Designing a nanobody against an Agaricales EF-hand protein

The target is an EF-hand domain-containing protein from the fungal order Agaricales, and the sequence shown may be just one domain of it.

Target sequence: MRAETPEPSRVQGRRNNIANVQLLDDEGGISDQLEVCLKHIFAKYCVPPPPVSVASAKHILLVPPEGAYLSQDGLDQWAKDTNGHPFSQETKEELVEFLDVTESGELTFKGFLQIYQLQTENDEEETWRDLSNHGFDRTLKLVATRTEDITPTEPQP

Starting nanobody: QVQLQESGGGLVQPGGSLRLSCAASGDVSSIGSLGWYRQSPGKQRELVATIINNKLILHVYSVKGRFTISRENAKNAWYLQMNSLKPEDTGVYYCHAVTYDDRSSWGQGTQVTVSS

Folding the sequences together gives this model.
């Protein structure tokens, strides 16, 4: 039934420049390329953290250990680094009700993916901004020199 | 302080659509999240959808695929597009803002009635 497939918010025929990069796949799910980036971001804040030898290697994308989650501190630090503010307490209560969390109410990687699928469906540019804040360029490659060396950092002022 | 004013409610037939608006004034830059709640007759007010930091959207399962929350930054306005409306969507819809320091503001509500 093809009732109503309104044109997705993403533009069909994206400019096929040099890199053909999609944040969402043709089914509307998180693309494999984006998932790799999101694993890296999640792993910077998760418990347990990735092994020390991997965590300190530059140029290597981090992968969260099996069963990892964001504690309250990790969630706040991720929110501060990405959005400039931690979440309000009321907002954290909403997150627990809607997203995949541990038995203790802490955000899992699956819940983290839920966030980005919803955000990206709404506005891909917000996800690109988050990726840029975490060192990824427009081809979804981690650019160590931009992130580690000369970040004028931002943001804050 | 933030003030909120809803508009766009009304009477609509099942299967129809409405677009609710929430206009914010005052210290709008302090708003960390804005949500839409509804109160159906005889029930408690419940969260329908929320947008956090203008980018993270959460919604209850019963409205998935039918309602879409969005924001227009230039107008300090948030919207709830409601499609495929059902009689059980009938109720008073409120917008609710929470500031980054946990201060809460509510609008006065707008009535949505889905009935043949």
């Amino acid at each position: 039934m093809r009732a109503e497939t309104p044109e997705p918010s993403r533009v069909q025929g994206r400019r096929n420049n040099i890199a053909n990069v999609q944040l969402l796949d043709d089914e509307g799910g998180i693309s494999d390329q984006l998932e790799v980036c999101l694993k890296h971001i999640f792993a910077k804040y998760c418990v347990p953290p990735p092994p020390v030898s991997v965590a300190s290697a530059k140029h290597i994308l981090l992968v969260p250990p099996e069963g990892a989650y964001l504690s309250q501190d990790g969630l706040d630090q991720w929110a501060k680094d990405t959005n400039g503010h931690p979440f309000s307490q009321e907002t954290k209560e909403e997150l627990v009700e809607f997203l995949d969390v541990t038995e203790s109410g802490e955000l899992t990687f699956k819940g983290f993916l839920q966030i980005y699928q919803l955000q990206t469906e709404n506005d891909e540019e917000e996800t690109w901004r988050d990726l840029s804040n975490h060192g990824f360029d427009r081809t979804l490659k981690l650019v160590a020199t931009r992130t580690e060396d000369i970040t004028p950092t931002e943001p804050q002022p | 302080q933030v003030q909120l004013q809803e508009s766009g409610g009304g009477l609509v037939q099942p299967g129809g659509s409405l677009r609710l608006s929430c206009a914010a004034s005052g210290d709008v830059s302090s708003i960390g999240s804005l949500g839409w709640y509804r109160q159906s007759p005889g029930k408690q007010r419940e969260l329908v959808a929320t947008i956090i930091n203008n980018k993270l959207i959460l919604h209850v399962y019963s409205v998935k695929g039918r309602f879409t929350i969005s924001r227009e930054n230039a107008k300090n306005a948030w919207y709830l597009q409601m499609n495929s409306l059902k009689p059980e969507d009938t109720g008073v819809y409120y917008c609710h803002a929470v500031t980054y320091d946990d201060r809460s503001s509510w609008g006065q509500g707008t009535q949505v009635t889905v009935s043949s």

The site on the target comprises a loop, H85 to S88, and helical residues at T82 and N83, between Q89 and F98, and between I115 and D130. Numbering runs sequentially along each chain and follows no antibody scheme. All structures and effects on binding are computed, not measured, and reflect how a structure prediction model judges the interface. The starting nanobody is the current lead until a variant outperforms it.

1. Problem: Binder N54, in CDR2, only grazes target N122 and E126. Is the N54->G variant predicted to lose affinity? Solution: No, predicted affinity is about the same, and the change is not kept. G54 has no stable contact, although binder H96 gains a hydrogen bond to target E90. The asparagine side chain seems to contribute little.

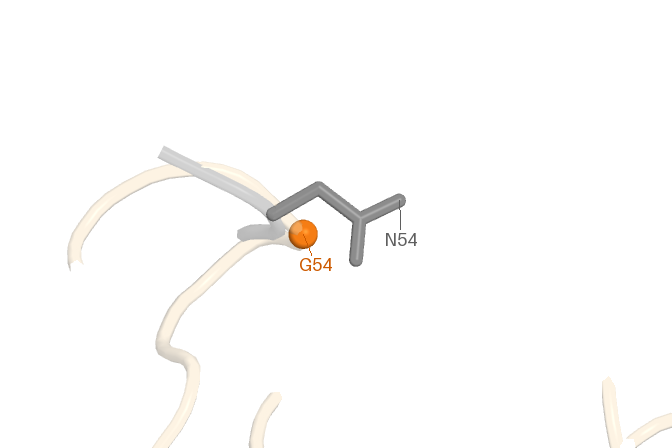
N54->G is shown with the old side chain gray and the new orange, while target residues, blue in these close-ups, are too distant to appear. These views use one predicted model apiece and draw its polar contacts as dashes; the text goes by what most predictions agree on, which may be fewer bonds.

2. Problem: Binder D102, in CDR3, rests against target S88 and Q89 and hydrogen-bonds to the backbone of Q89 and E90. Is D102->N likely to strengthen binding? Solution: No, it probably weakens it. No reliable bound arrangement emerges. Asparagine has a similar shape but no charge, suggesting that a negative group suits the backbone NH groups where this target helix begins.

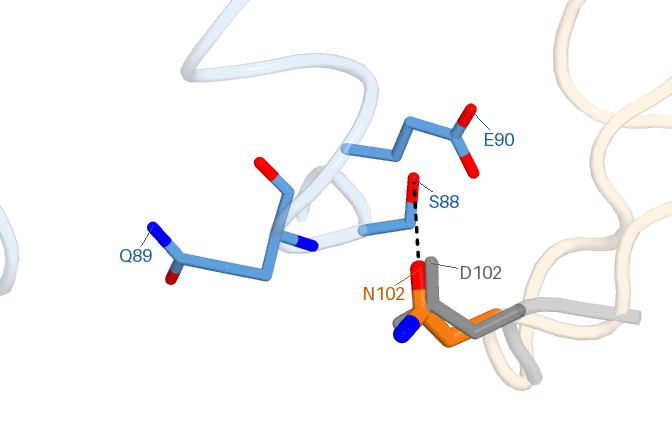
D102->N is shown with target S88, Q89 and E90.

3. Problem: Binder L58, in CDR2, lies against target L95 and F98. Does L58->V raise, lower or preserve predicted binding? Solution: It lowers it. The nanobody can no longer be placed with confidence. Valine is also hydrophobic, but may be too short to reach this nonpolar patch.

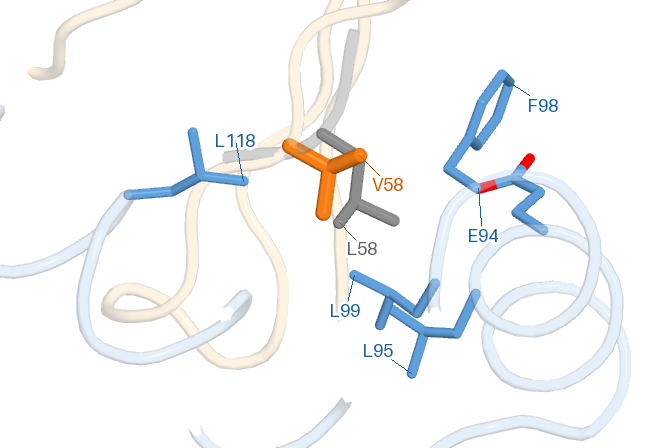
L58->V is shown with nearby target residues, including L95 and F98.

4. Problem: Binder I52, in CDR2, contacts target F87 and T91. Is modelled binding enhanced by I52->F? Solution: No, it is diminished. The geometry of the complex becomes uncertain, perhaps because the bulky ring crowds a space that fits isoleucine.

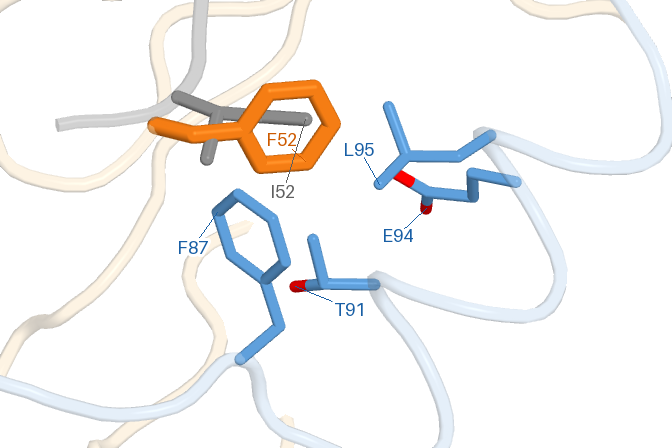
I52->F is shown with target F87, T91, E94 and L95.

5. Problem: Binder D102 meets target S88 and bonds to the backbone of Q89 and E90. Is the D102->S variant expected to lose affinity? Solution: Yes, predicted affinity falls. The modelled complex is unreliable. Serine can form hydrogen bonds, but probably lacks the charge and reach that suit this helix end.

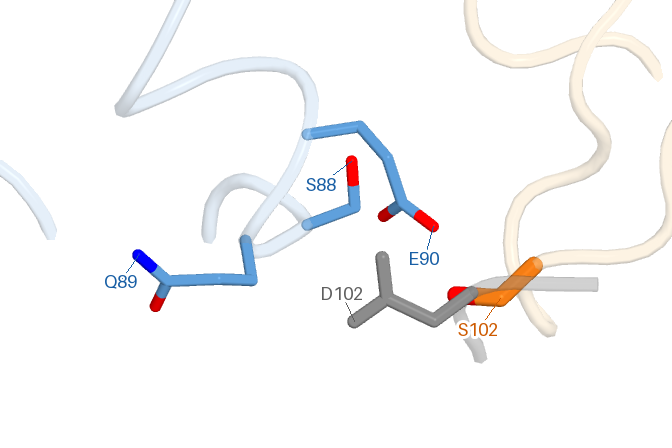
D102->S is shown with target S88, Q89 and E90.

6. Problem: Binder Y100, in CDR3, leans on H85 in the target's loop. Is Y100->T likely to strengthen binding? Solution: No, it probably weakens it. No convincing fit is found. A small, branched side chain presumably cannot replace the flat surface that tyrosine offers H85.

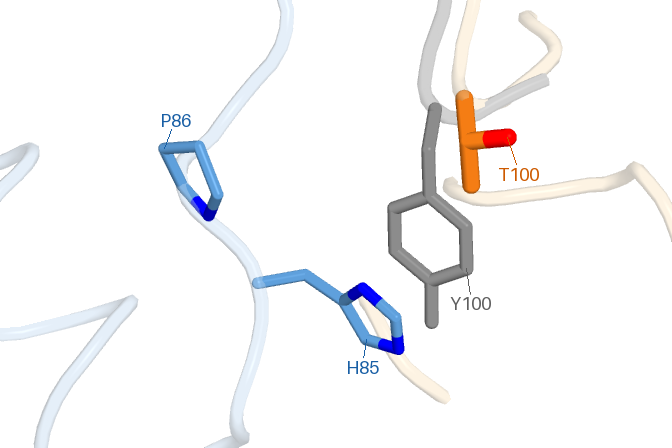
Y100->T is shown with target H85 and P86.

7. Problem: Binder K55, in CDR2, hydrogen-bonds to target N83, contacts Q119 and E126, and forms a salt bridge with D130. Does K55->H raise, lower or preserve computed binding? Solution: It lowers it. The nanobody's position is left in doubt. Histidine is shorter and mostly uncharged, so it is unlikely to sustain the salt bridge.

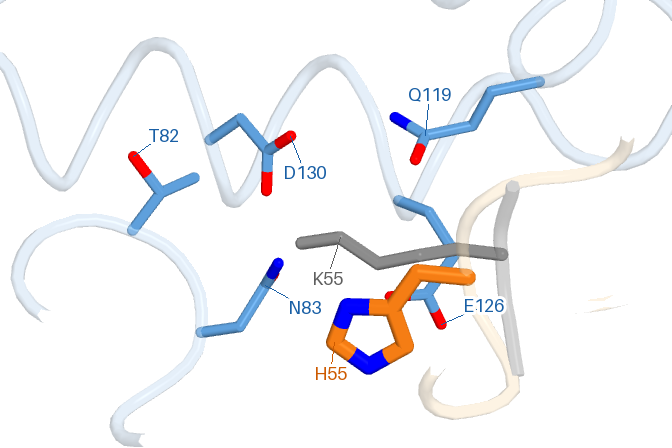
K55->H is shown with target T82, N83, Q119, E126 and D130.

8. Problem: Binder Y100 presents its ring to target H85. Is predicted binding enhanced by Y100->V? Solution: No, it is diminished. The structure is too uncertain to assign contacts, but the result suggests that hydrophobic character alone cannot stand in for the ring.

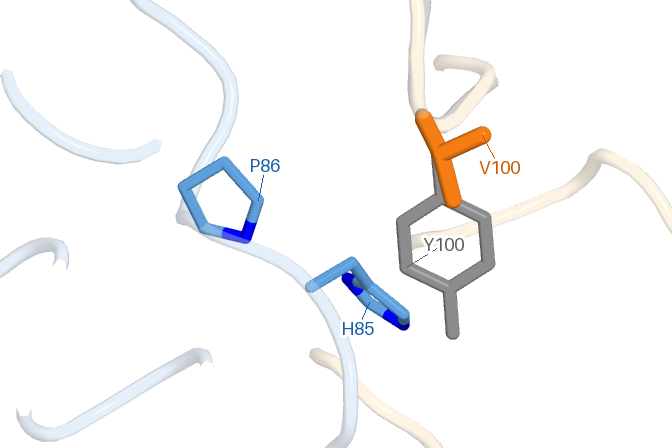
Y100->V is shown with target H85 and P86.

9. Problem: Binder N54 lightly brushes target N122 and E126. Is the N54->H variant predicted to lose affinity? Solution: No, computed affinity is essentially preserved, and the current lead stays. H54 only skims E126. Since both glycine and histidine are tolerated, this position appears peripheral.

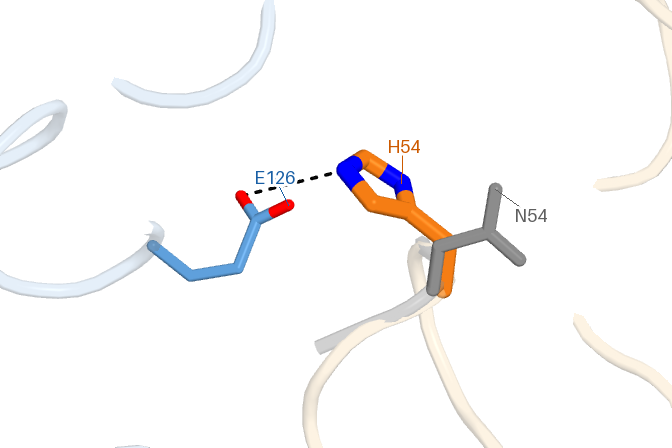
N54->H is shown with target E126.

10. Problem: Binder Y100 sits against target H85. Is Y100->N likely to strengthen binding? Solution: No, it probably weakens it. The partners settle into no dependable arrangement. A polar amide apparently substitutes for the aromatic ring no more successfully than threonine or valine.

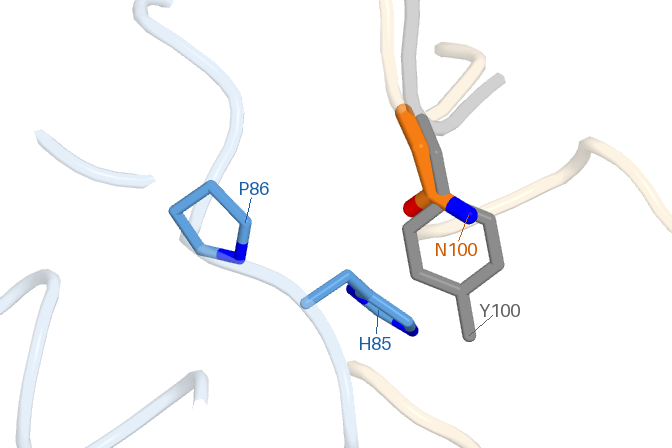
Y100->N is shown with target H85 and P86.

11. Problem: Binder I57, in CDR2, presses against target N122. Does I57->A raise, lower or preserve predicted binding? Solution: It raises it greatly, and the variant becomes the current lead. A57 makes only glancing contact with target L118 and N122, while binder S33, in CDR1, gains a hydrogen bond to target T91. Removing bulk beside the polar N122 may let the whole nanobody seat better.

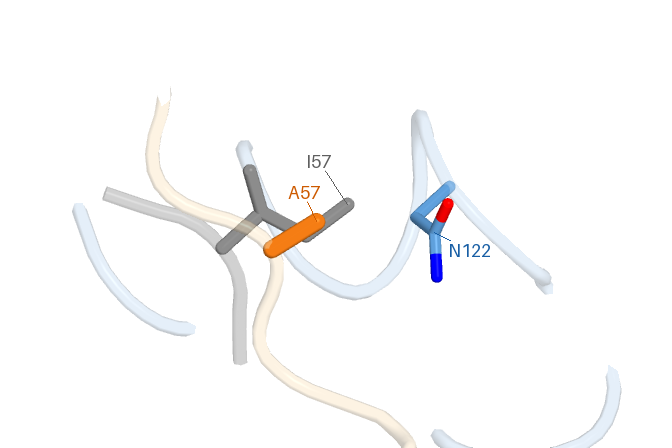
I57->A is shown with target N122.

12. Problem: Binder N53, in CDR2, contacts target N83. Is modelled binding enhanced by adding N53->E? Solution: Yes, it is enhanced, and the change joins I57->A in the current lead. E53 still rests on N83 and gains no partner, so the contacts do not explain the improvement.

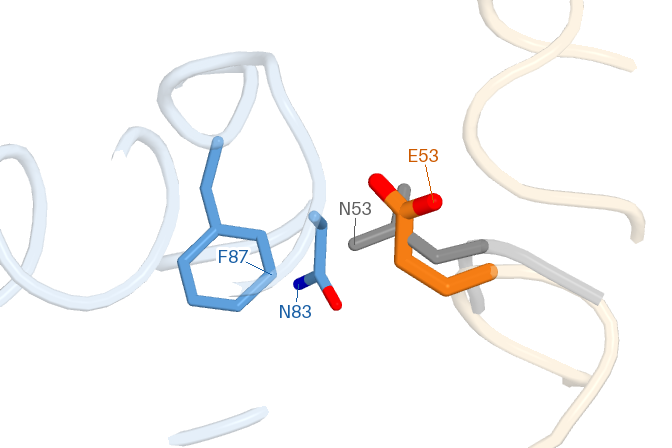
N53->E is shown with target N83 and F87.

13. Problem: In the current lead, binder K55 retains its links to target N83, Q119, E126 and D130. Is K55->H expected to cost affinity in this setting? Solution: Yes, predicted affinity drops sharply. No trustworthy complex results. The accepted changes apparently do not remove the need for lysine's reach and positive charge.

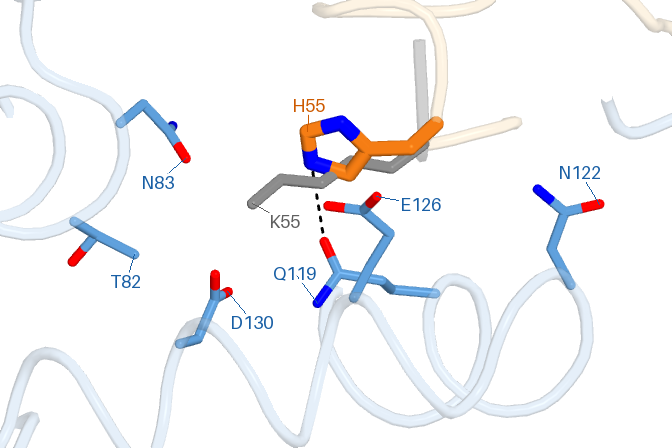
K55->H is shown with target residues including N83, Q119, E126 and D130.

14. Problem: Binder Y100 still lies against target H85. Is Y100->H likely to strengthen binding? Solution: Yes, likely, and the current lead takes on this change too. H100 keeps the contact with H85, plausibly because it also has a flat aromatic ring. Why it outperforms tyrosine is not evident from the contacts.

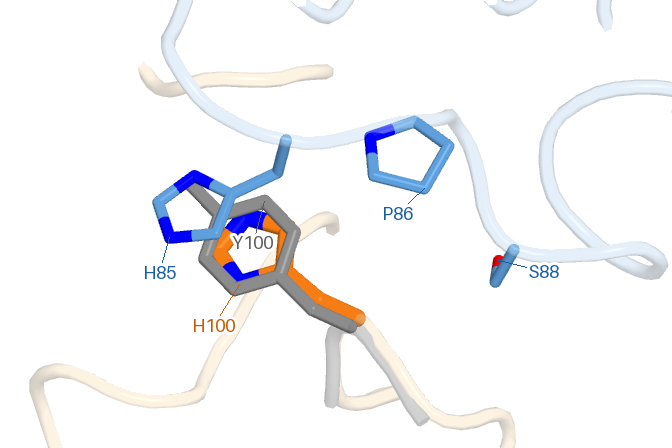
Y100->H is shown with target H85, P86 and S88.

15. Problem: Binder H100 now supplies the contact with target H85. Does H100->S raise, lower or preserve computed binding? Solution: It lowers it substantially. The nanobody's placement becomes unreliable. As with threonine, valine and asparagine, the missing ring is the likely cause.

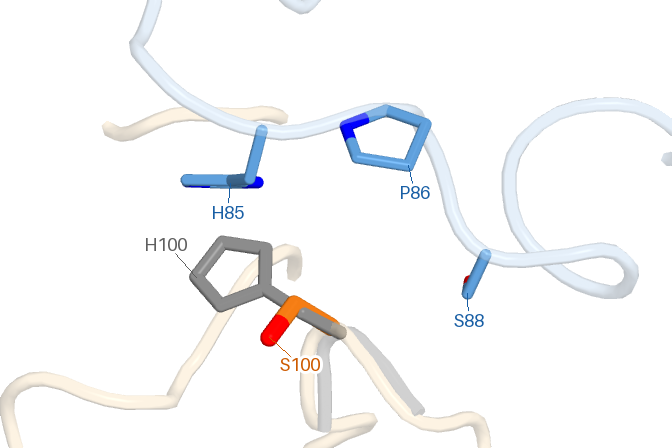
H100->S is shown with target H85, P86 and S88.

16. Problem: In the current lead, binder D102 touches target S88 and Q89 and hydrogen-bonds to the Q89 backbone. Is predicted binding enhanced by D102->T? Solution: No, it is greatly diminished. T102 keeps only the S88 contact, and the hydrogen bond from binder S33 to target T91 also disappears. Together with the asparagine and serine results, this suggests that the carboxylate helps anchor the nanobody.

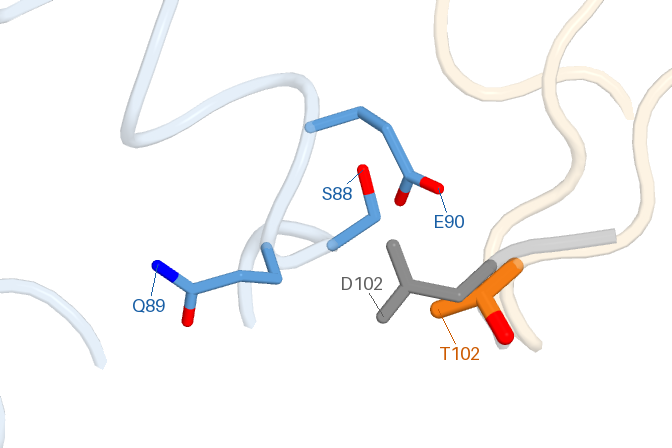
D102->T is shown with target S88, Q89 and E90.

The best design overall carries N53->E/I57->A/Y100->H. It is predicted to bind far better than the starting nanobody, and its interface is modelled with confidence.

Final nanobody: QVQLQESGGGLVQPGGSLRLSCAASGDVSSIGSLGWYRQSPGKQRELVATIIENKLALHVYSVKGRFTISRENAKNAWYLQMNSLKPEDTGVYYCHAVTHDDRSSWGQGTQVTVSS

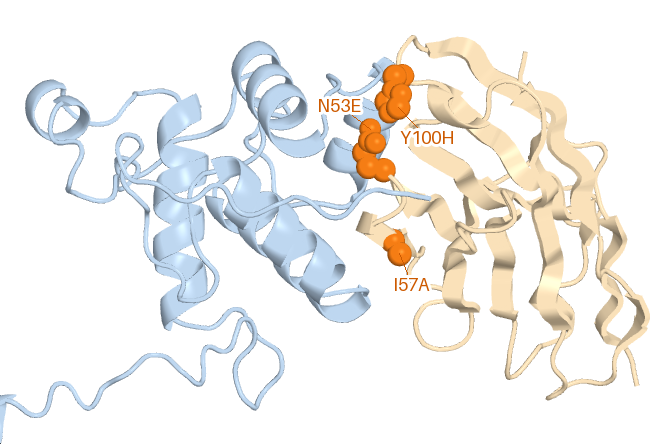
The final complex is shown with the target pale blue, the binder pale orange and the side chains of N53->E/I57->A/Y100->H as orange spheres.

Against this target, the predictions favor charged anchors on the binder: a long, positive K55 reaching target N83 and D130, and a negative D102 where the target helix starts at Q89. They also favor an aromatic ring at binder position 100 against target H85, with histidine ahead of tyrosine. Aliphatic side chains of suitable size supply packing, with binder I52 against target F87, T91 and L95, and binder L58 against target F98. Binder L47 and V60 also meet F98, and binder L56 meets target I115 and L118, although no trial tests these positions.

Elsewhere on the binder, the predictions strongly prefer the small alanine to isoleucine at 57, prefer glutamate to asparagine at 53, and tolerate glycine or histidine at 54. They advise against histidine at 55, neutral replacements at 102, small ringless residues at 100, enlarging I52 to phenylalanine and shortening L58 to valine.